Side-chain substitutions in a nanobody directed at a Faecalitalea cylindroides toxin

The target was the toxin component of a toxin-antitoxin system from Faecalitalea cylindroides: MFKKLKEIGQHTSDIECILVVGSVATGTNTIGSDLDIMIITANKSFLVQDKSFIEYFGIVINSKIEYYSACTSIRVWYQDENEIEFGMVDPSWISLPLDSGTRKVLTEGYKIIIDKKHYCQNLPL

The starting binder was a nanobody (VHH) of 115 residues: QLQLVESGGGLVQAGGSMRLSCAASRNSIISSMGWHRQAPGKQRELVAKIWYELTLYADSVKGRFTISRDNTKNTVYLQMNSLKVEDTAVYYCAAFDPSTGQTYWGQGTQVTVSS

Computed backbone of the complex, before any changes:
């Protein structure tokens, strides 16, 4: 899983940073926990419209897109019963000063998969 | 409208090789291109896709098929080696055009692998 996320980030110029968040990032996940991923991209609508990257993690059974003010969520259900939620956000999501929602997500725990722009360097957390 | 022109299909003996080509009709930005196939009585399935610099293959063709793209010609190629009778299908080119938000399909080309 994390190897594939890193490969996608390395070979996709529009992806600037990938974080694992939520219970998997903190090691508090249980059997059946979904995987929560933040993807920071300056070209969010392009990646959301194509969605080709979700196919790299397995056979897609279904997906659901939800639009929030700062984040576009793509939740994906795979044939192997894995569930991944991709939170697609603009670079402004992690810009300083941190929005209160962003600060909460990061303070609760995250793991850096790839950070091409060094957004996570020197975060005031 | 984006139009896709496929070429290269036909009859080949098992163990042989074949190359398919698919050219897009215009010079628009295309985020992904690839190949699907449909055997008689089966659903259409992904064979190979290129997205950015990443390739994705169906498990049944991995190691035998190679997809490549020439962005200067808006053309995708499928090199099919070590062909099996099970590879017999109509092969469809597909491309996603982000300006329309739609996937466009070629007319299909028959590939028949004889034993």
């Amino acid at each position: 899983m994390f190897k594939k996320l890193k490969e996608i980030g390395q070979h996709t110029s529009d992806i600037e940073c990938i974080l694992v968040v939520g219970s998997v990032a903190t090691g508090t996940n249980t059997i059946g926990s979904d995987l929560d991923i933040m993807i920071i991209t300056a070209n969010k609508s392009f990646l959301v419209q194509d969605k080709s990257f979700i196919e790299y993690f397995g056979i897609v059974i279904n997906s659901k897109i939800e639009y929030y003010s700062a984040c576009t969520s793509i939740r994906v259900w795979y044939q192997d019963e894995n569930e991944i939620e991709f939170g697609m956000v603009d670079p402004s999501w992690i810009s300083l000063p941190l929005d209160s929602g962003t600060r909460k997500v990061l303070t609760e725990g995250y793991k850096i998969i790839i950070d091409k722009k060094h957004y996570c360097q020197n975060l005031p957390l | 409208q984006l139009q896709l022109v496929e070429s290269g299909g036909g009859l080949v003996q098992a163990g042989g090789s074949m190359r398919l080509s698919c050219a897009a009709s215009r010079n628009s930005i295309i985020s992904s291109m690839g190949w699907h196939r449909q055997a008689p009585g089966k659903q259409r399935e992904l064979v190979a896709k290129i997205w950015y610099e990443l390739t994705l293959y169906a498990d049944s063709v991995k190691g035998r098929f190679t997809i490549s793209r020439d962005n200067t010609k808006n053309t995708v190629y499928l090199q099919m080696n070590s062909l099996k009778v099970e590879d017999t299908a109509v092969y469809y080119c597909a491309a996603f055009d982000p300006s329309t938000g739609q996937t466009y399909w070629g007319q299909g080309t028959q590939v028949t692998v004889s034993s």

The site comprised the target's helical residues E7, I8, H11, F46, L47, Q49, S52, F53, E55 and Y56, and its loop residues T12, S13, D14 and D50. Numbering ran sequentially along each chain, without an antibody scheme. Nothing was measured experimentally; all structures and binding effects were computational predictions. In each round, a script made substitutions in the running best, initially the starting nanobody.

Round 1. Two substitutions were made in the binder's CDR2 loop: K to N at position 49 and Y to H at position 52. The lysine had formed a salt bridge with target E55 and a hydrogen bond with target S52. The tyrosine had rested against target T12, D14, F46 and L47, hydrogen-bonding to D14. For this pair, the predicted binding verdict was strongly unfavorable. No reliable complex emerged, although the loss of charge pairing and of aromatic surface could both have contributed.

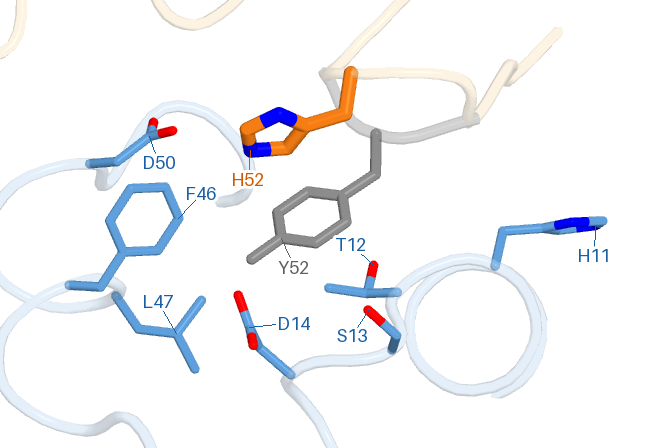
Y to H at position 52 near target T12, D14 and F46, with the old side chain gray, the new one orange and target residues blue. Dashes in these pictures mark polar contacts in a single prediction; a bond that most other predictions lack is treated as absent in the text.

Round 2. The substitutions were S to A at position 31, in CDR1, and Y to D at position 52. The serine had touched target F46 and hydrogen-bonded to target D50, while the tyrosine shared the F46 contact. The binder carrying both was predicted to bind far less well than the running best. Its placement was uncertain, but alanine lacked the serine's hydroxyl and aspartate the tyrosine's ring.

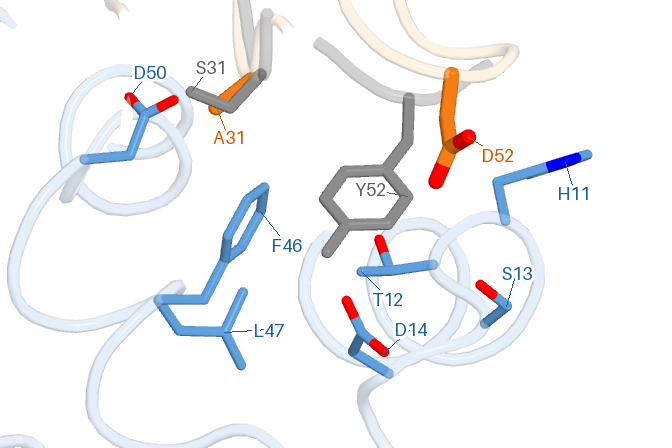
Y to D at position 52 and S to A at position 31, overlaid on the earlier pose near target D14, F46 and D50.

Round 3. This round combined S to F at position 32, E to G at position 53 and T to D at position 55. The serine had hydrogen-bonded to target D50; the glutamate and threonine had only grazed target H11 and Y56, respectively. On this prediction, the substitutions would make binding much weaker. The new contacts were unresolved, though a bulky ring may have fitted poorly in a small polar position.

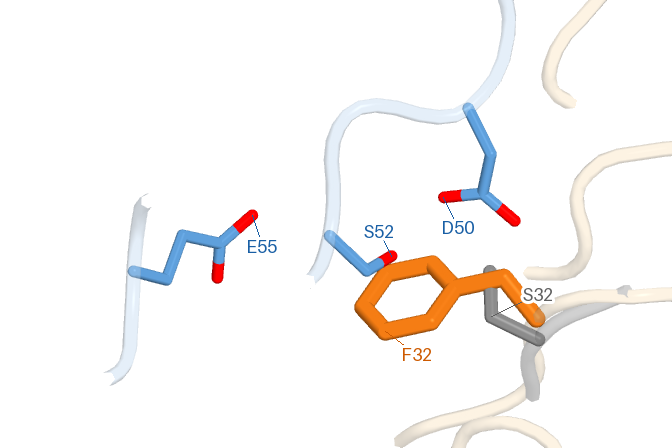
S to F at position 32, overlaid on the earlier pose near target D50, S52 and E55.

Round 4. S to G at position 31 and Y to D at position 52 accompanied P to L at position 98, in CDR3. All three original residues had leaned on target F46. In this variant, predicted recognition of the target was far poorer than in the running best. No dependable geometry resulted; changing so much around one target ring may have disrupted its burial.

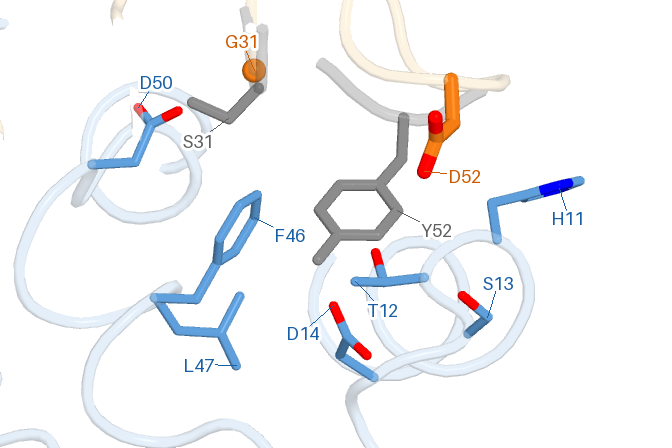
Y to D at position 52 and S to G at position 31, overlaid on the earlier pose near target D14, F46 and D50.

Round 5. Y to D at position 52 was joined by L to V at position 56 and F to K at position 96. The tyrosine had bonded to target D14, the leucine had lain against target E55 and Y56, and the phenylalanine had covered target Q49 and D50. With these in place, the target was predicted to be engaged far worse than by the running best. The arrangement was undetermined, but each substitution plausibly cost some packing.

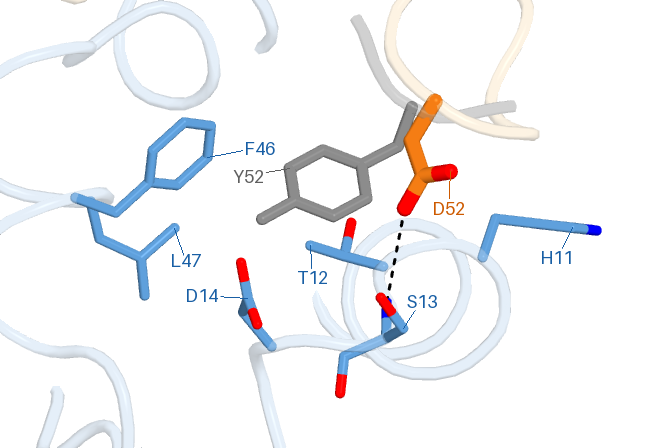
Y to D at position 52 near target T12, D14, F46 and L47.

Round 6. The substitutions were I to W at position 29, W to R at position 51 and E to S at position 53. Binder W51 had nestled among target T12, L47, S52 and F53, whereas the isoleucine and glutamate merely brushed target F46 and H11, respectively. The model estimated that the set greatly diminished binding. It offered no trustworthy complex; placing a charge among largely nonpolar neighbors was one possible cause.

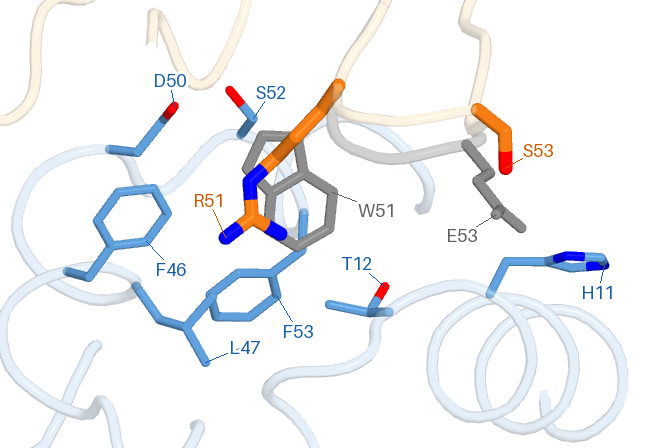
W to R at position 51 and E to S at position 53, overlaid on the earlier pose near target H11, L47 and F53.

Round 7. This round made S to G at position 31, L to Y at position 54 and P to N at position 98. The leucine had fitted against target I8, H11 and Y56, its backbone hydrogen-bonding to the last; the serine and proline had met target F46. For this combination, the computed binding verdict was strongly unfavorable. The interface could not be defined, but tyrosine may have been too large for the leucine's niche.

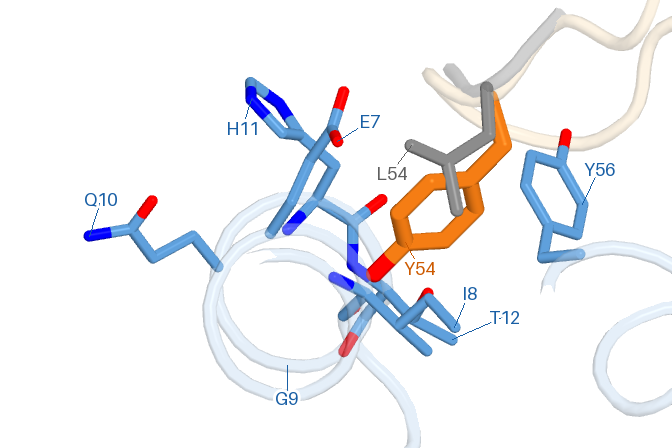
L to Y at position 54, overlaid on the earlier pose near target I8, H11 and Y56.

Round 8. Y to W at position 52 was paired with P to V at position 98, replacing residues that both contacted target F46. The binder carrying them fell far short of the running best in predicted binding. With no settled structure, the cause remained open, although keeping aromatic and nonpolar character was apparently insufficient.

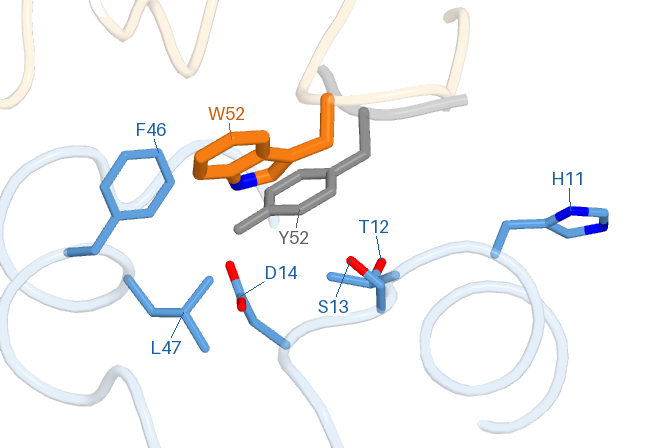
Y to W at position 52, overlaid on the earlier pose near target T12, D14 and F46.

Round 9. The variant combined I to D at position 29, Y to D at position 52 and T to P at position 55. The tyrosine had spanned target D14 and F46, while the isoleucine and threonine only skirted the site. On this prediction, the combination would make binding much weaker. No contacts could be assigned; the added negative charges may have been unwelcome near the target's acidic residues.

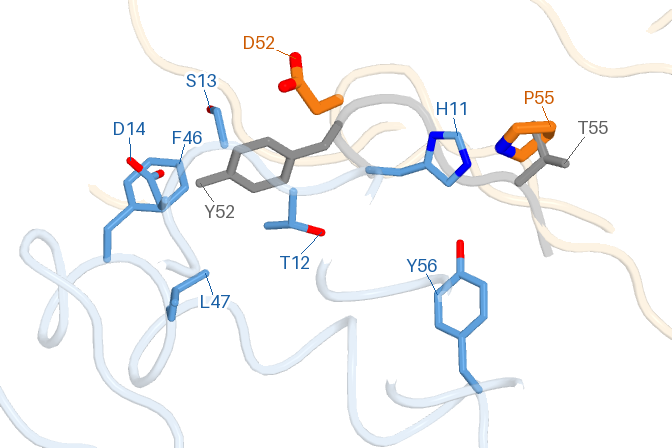
Y to D at position 52 and T to P at position 55, overlaid on the earlier pose near target D14 and Y56.

Round 10. Y to H at position 52 came with F to R at position 96 and G to Y at position 101. The tyrosine had bonded to target D14, and the phenylalanine had covered target D50 and Q49, the latter scarcely reached by the glycine. In this variant, modelled recognition was far poorer than in the running best. Its orientation was unreliable, and the loss of either original ring could have been responsible.

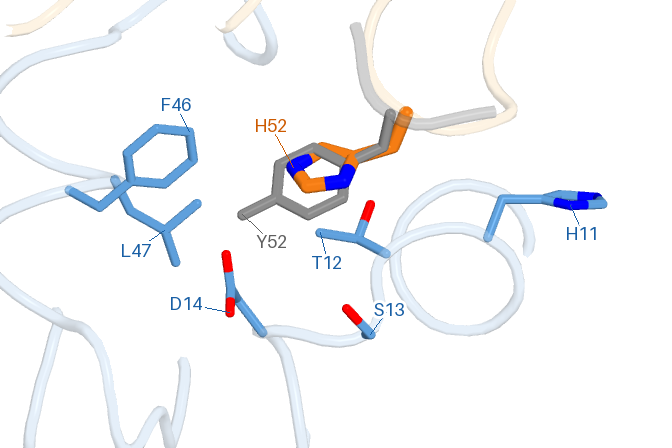
Y to H at position 52 near target T12, D14, F46 and L47.

Round 11. Y to D at position 52 was tested alone, replacing the ring that met target T12, D14, F46 and L47. With aspartate in place, predicted engagement was far worse than for the running best. Although no credible complex emerged, this substitution sufficed for the loss in the starting sequence, perhaps through reduced packing or repulsion from target D14 in that setting.

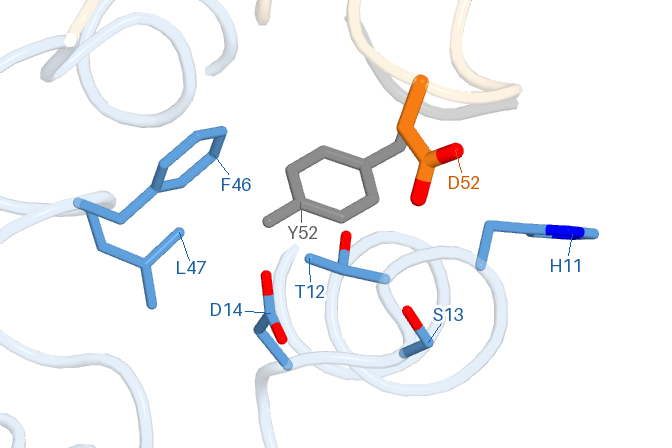
Y to D at position 52, overlaid on the earlier pose near target T12, D14, F46 and L47.

Round 12. The substitutions were K to N at position 49, Y to N at position 52 and L to V at position 56. The lysine and leucine had both contacted target E55, and the tyrosine had bonded to target D14. The model estimated that they sharply diminished binding. The geometry stayed unresolved, but the shorter side chains may have failed to reach their former partners.

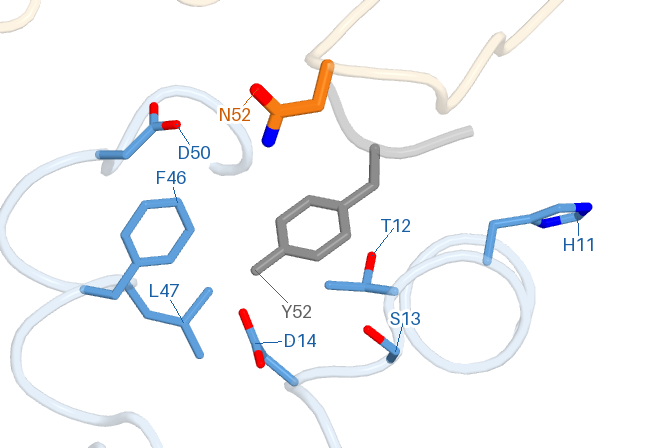
Y to N at position 52 near target T12, D14, F46 and L47.

Round 13. I to P at position 30 and T to R at position 103 replaced residues in CDR1 and CDR3 that had no persistent target contact. For this pair, the predicted binding verdict was strongly unfavorable. No reliable complex was obtained, and the original contacts did not explain the result. Proline might have distorted the loop carrying binder S31 and S32.

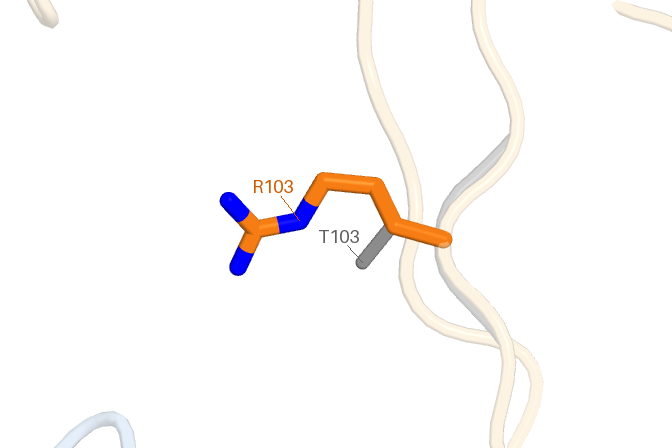
T to R at position 103, overlaid on the earlier pose, with no target residue close enough to draw.

Round 14. L to I at position 56 altered a CDR2 side chain lying against target E55 and Y56. The binder carrying it outperformed the running best in predicted binding and took its place. Isoleucine kept both contacts, while binder E53 now settled against target H11 and formed a backbone-to-backbone hydrogen bond with it. Branching closer to the backbone may have adjusted the loop while preserving nonpolar bulk.

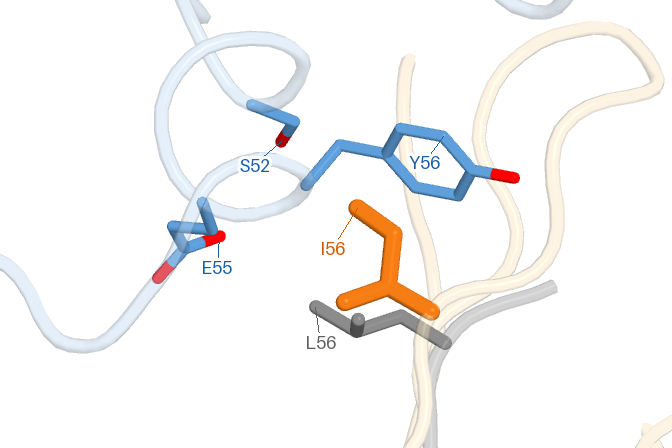
L to I at position 56 near target S52, E55 and Y56.

Round 15. In the binder now carrying I56, F to L at position 96 replaced the ring covering target Q49 and D50. On this prediction, the substitution would make binding much weaker. The variant could not be placed with confidence, but this isolated change suggested that a broad, flat ring suited that polar surface better than a smaller aliphatic group.

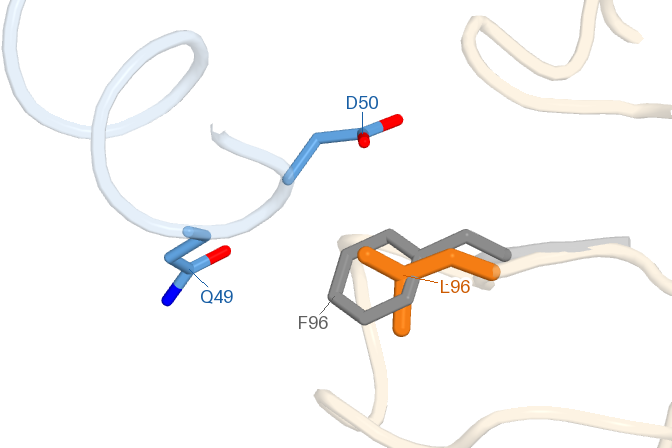
F to L at position 96, overlaid on the earlier pose near target Q49 and D50.

Round 16. Y to H at position 52 was combined with T to K at position 55. The tyrosine had still met target T12, D14, F46 and L47, and the threonine had grazed target Y56. In this variant, predicted recognition was far poorer than in the running best. Its contacts were indeterminate. Histidine may have replaced the tyrosine's interactions poorly, though it had not been tested alone.

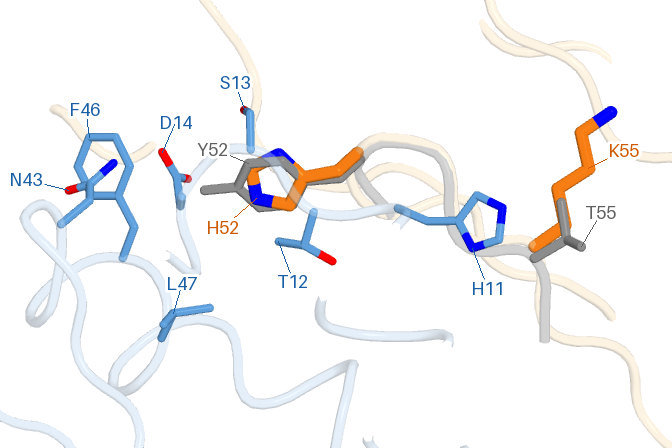
Y to H at position 52 and T to K at position 55, with target T12, D14, F46 and L47.

Round 17. T to P at position 55 was paired with P to L at position 98. The threonine had lightly touched target Y56, and the original proline had rested on target F46. With both in place, the target was predicted to be engaged better than by the running best, and both were carried forward. Binder L98 reached target Q49 as well as F46, binder P55 remained peripheral, and binder W51 gained a hydrogen bond to the backbone of target D50. Longer reach or a stiffer CDR2 may have helped. Each substitution had appeared in a rejected variant, but alongside Y to D at position 52.

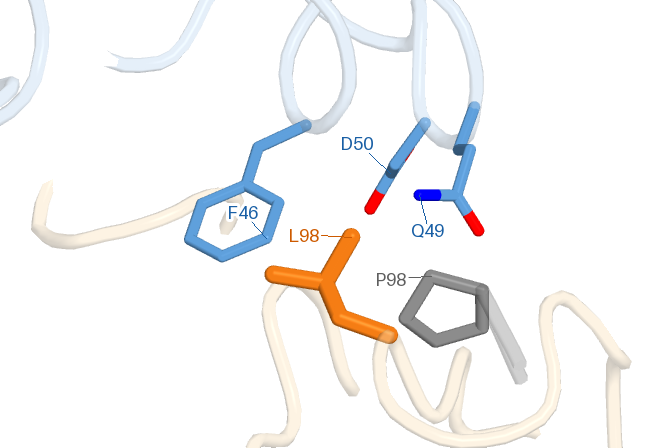
P to L at position 98 near target F46, Q49 and D50.

Round 18. The substitutions were W to F at position 51, Y to D at position 52 and E to K at position 53. The tryptophan had contacted target T12, L47, S52 and F53 and bonded to the target's D50 backbone. The tyrosine by then touched only target T12 and D14, and the glutamate lay against target H11. The model estimated that the set boosted binding, and it became the running best. Binder F51 kept the tryptophan's packing partners and exchanged the hydrogen bond for packing against target D50. Binder D52 touched target T12 and hydrogen-bonded to the side chain and backbone of target S13, while binder K53 preserved the contacts with target H11. Elsewhere, binder S32 gained a hydrogen bond to target S52, and binder I56 renewed its packing against target Y56. The contrast with round 11 suggested that aspartate depended on its surroundings. A smaller adjacent ring, a neighboring positive charge or the substitutions already retained might have let it reach target S13, but their effects were not separated.

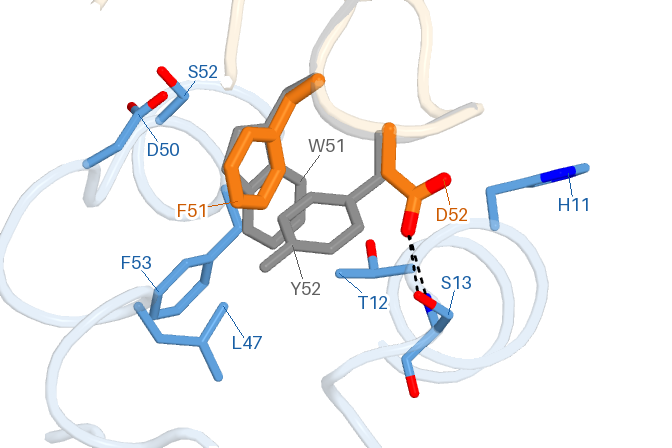
W to F at position 51 and Y to D at position 52 near target T12, S13, L47 and F53.

The best design overall came from round 18: QLQLVESGGGLVQAGGSMRLSCAASRNSIISSMGWHRQAPGKQRELVAKIFDKLPIYADSVKGRFTISRDNTKNTVYLQMNSLKVEDTAVYYCAAFDLSTGQTYWGQGTQVTVSS

It carried F51, D52, K53, P55, I56 and L98. Its interface was modelled with confidence, and it was predicted to bind far better than the starting nanobody.

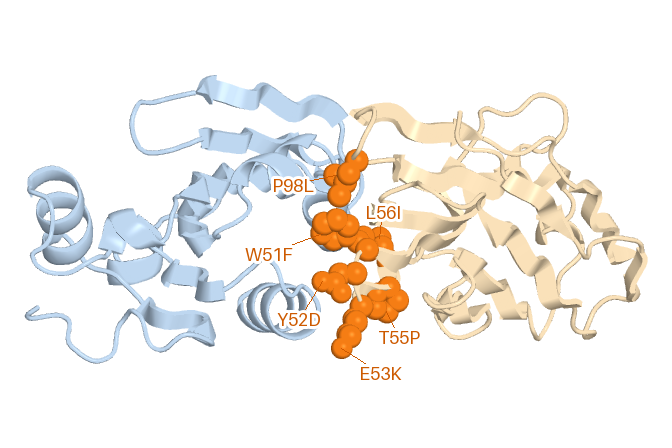
The whole final complex, with the target pale blue, the binder pale orange and the side chains that differ from the start as orange spheres.

Taken together, the predictions favored a nonpolar core in CDR2: an aromatic residue at binder position 51 against target L47 and F53, leucine at 54 against target I8, H11 and Y56, and isoleucine at 56 against target S52, E55 and Y56. In CDR3 they favored phenylalanine at 96 over target Q49 and D50, and leucine at 98 beside target F46, the latter introduced together with proline at 55. Polar contacts surrounded this core. Binder S31 and S32 hydrogen-bonded to target D50, binder K49 paired with target E55, and the backbone at binder position 53 met that of target H11. Among these preferences, only those at 56 and 96 rested on single substitutions.

Binder position 52 depended on context: tyrosine suited the starting loop, whereas aspartate directed at target S13 was favored only alongside binder F51, K53 and the earlier retained substitutions. The predictions argued against introducing that aspartate alone or giving up the ring at 96. Less directly, since these changes came in groups, they also disfavored a charge at binder position 51, bulky rings at 32 or 54, proline at 30, and loss of the serine at 31 or the lysine at 49.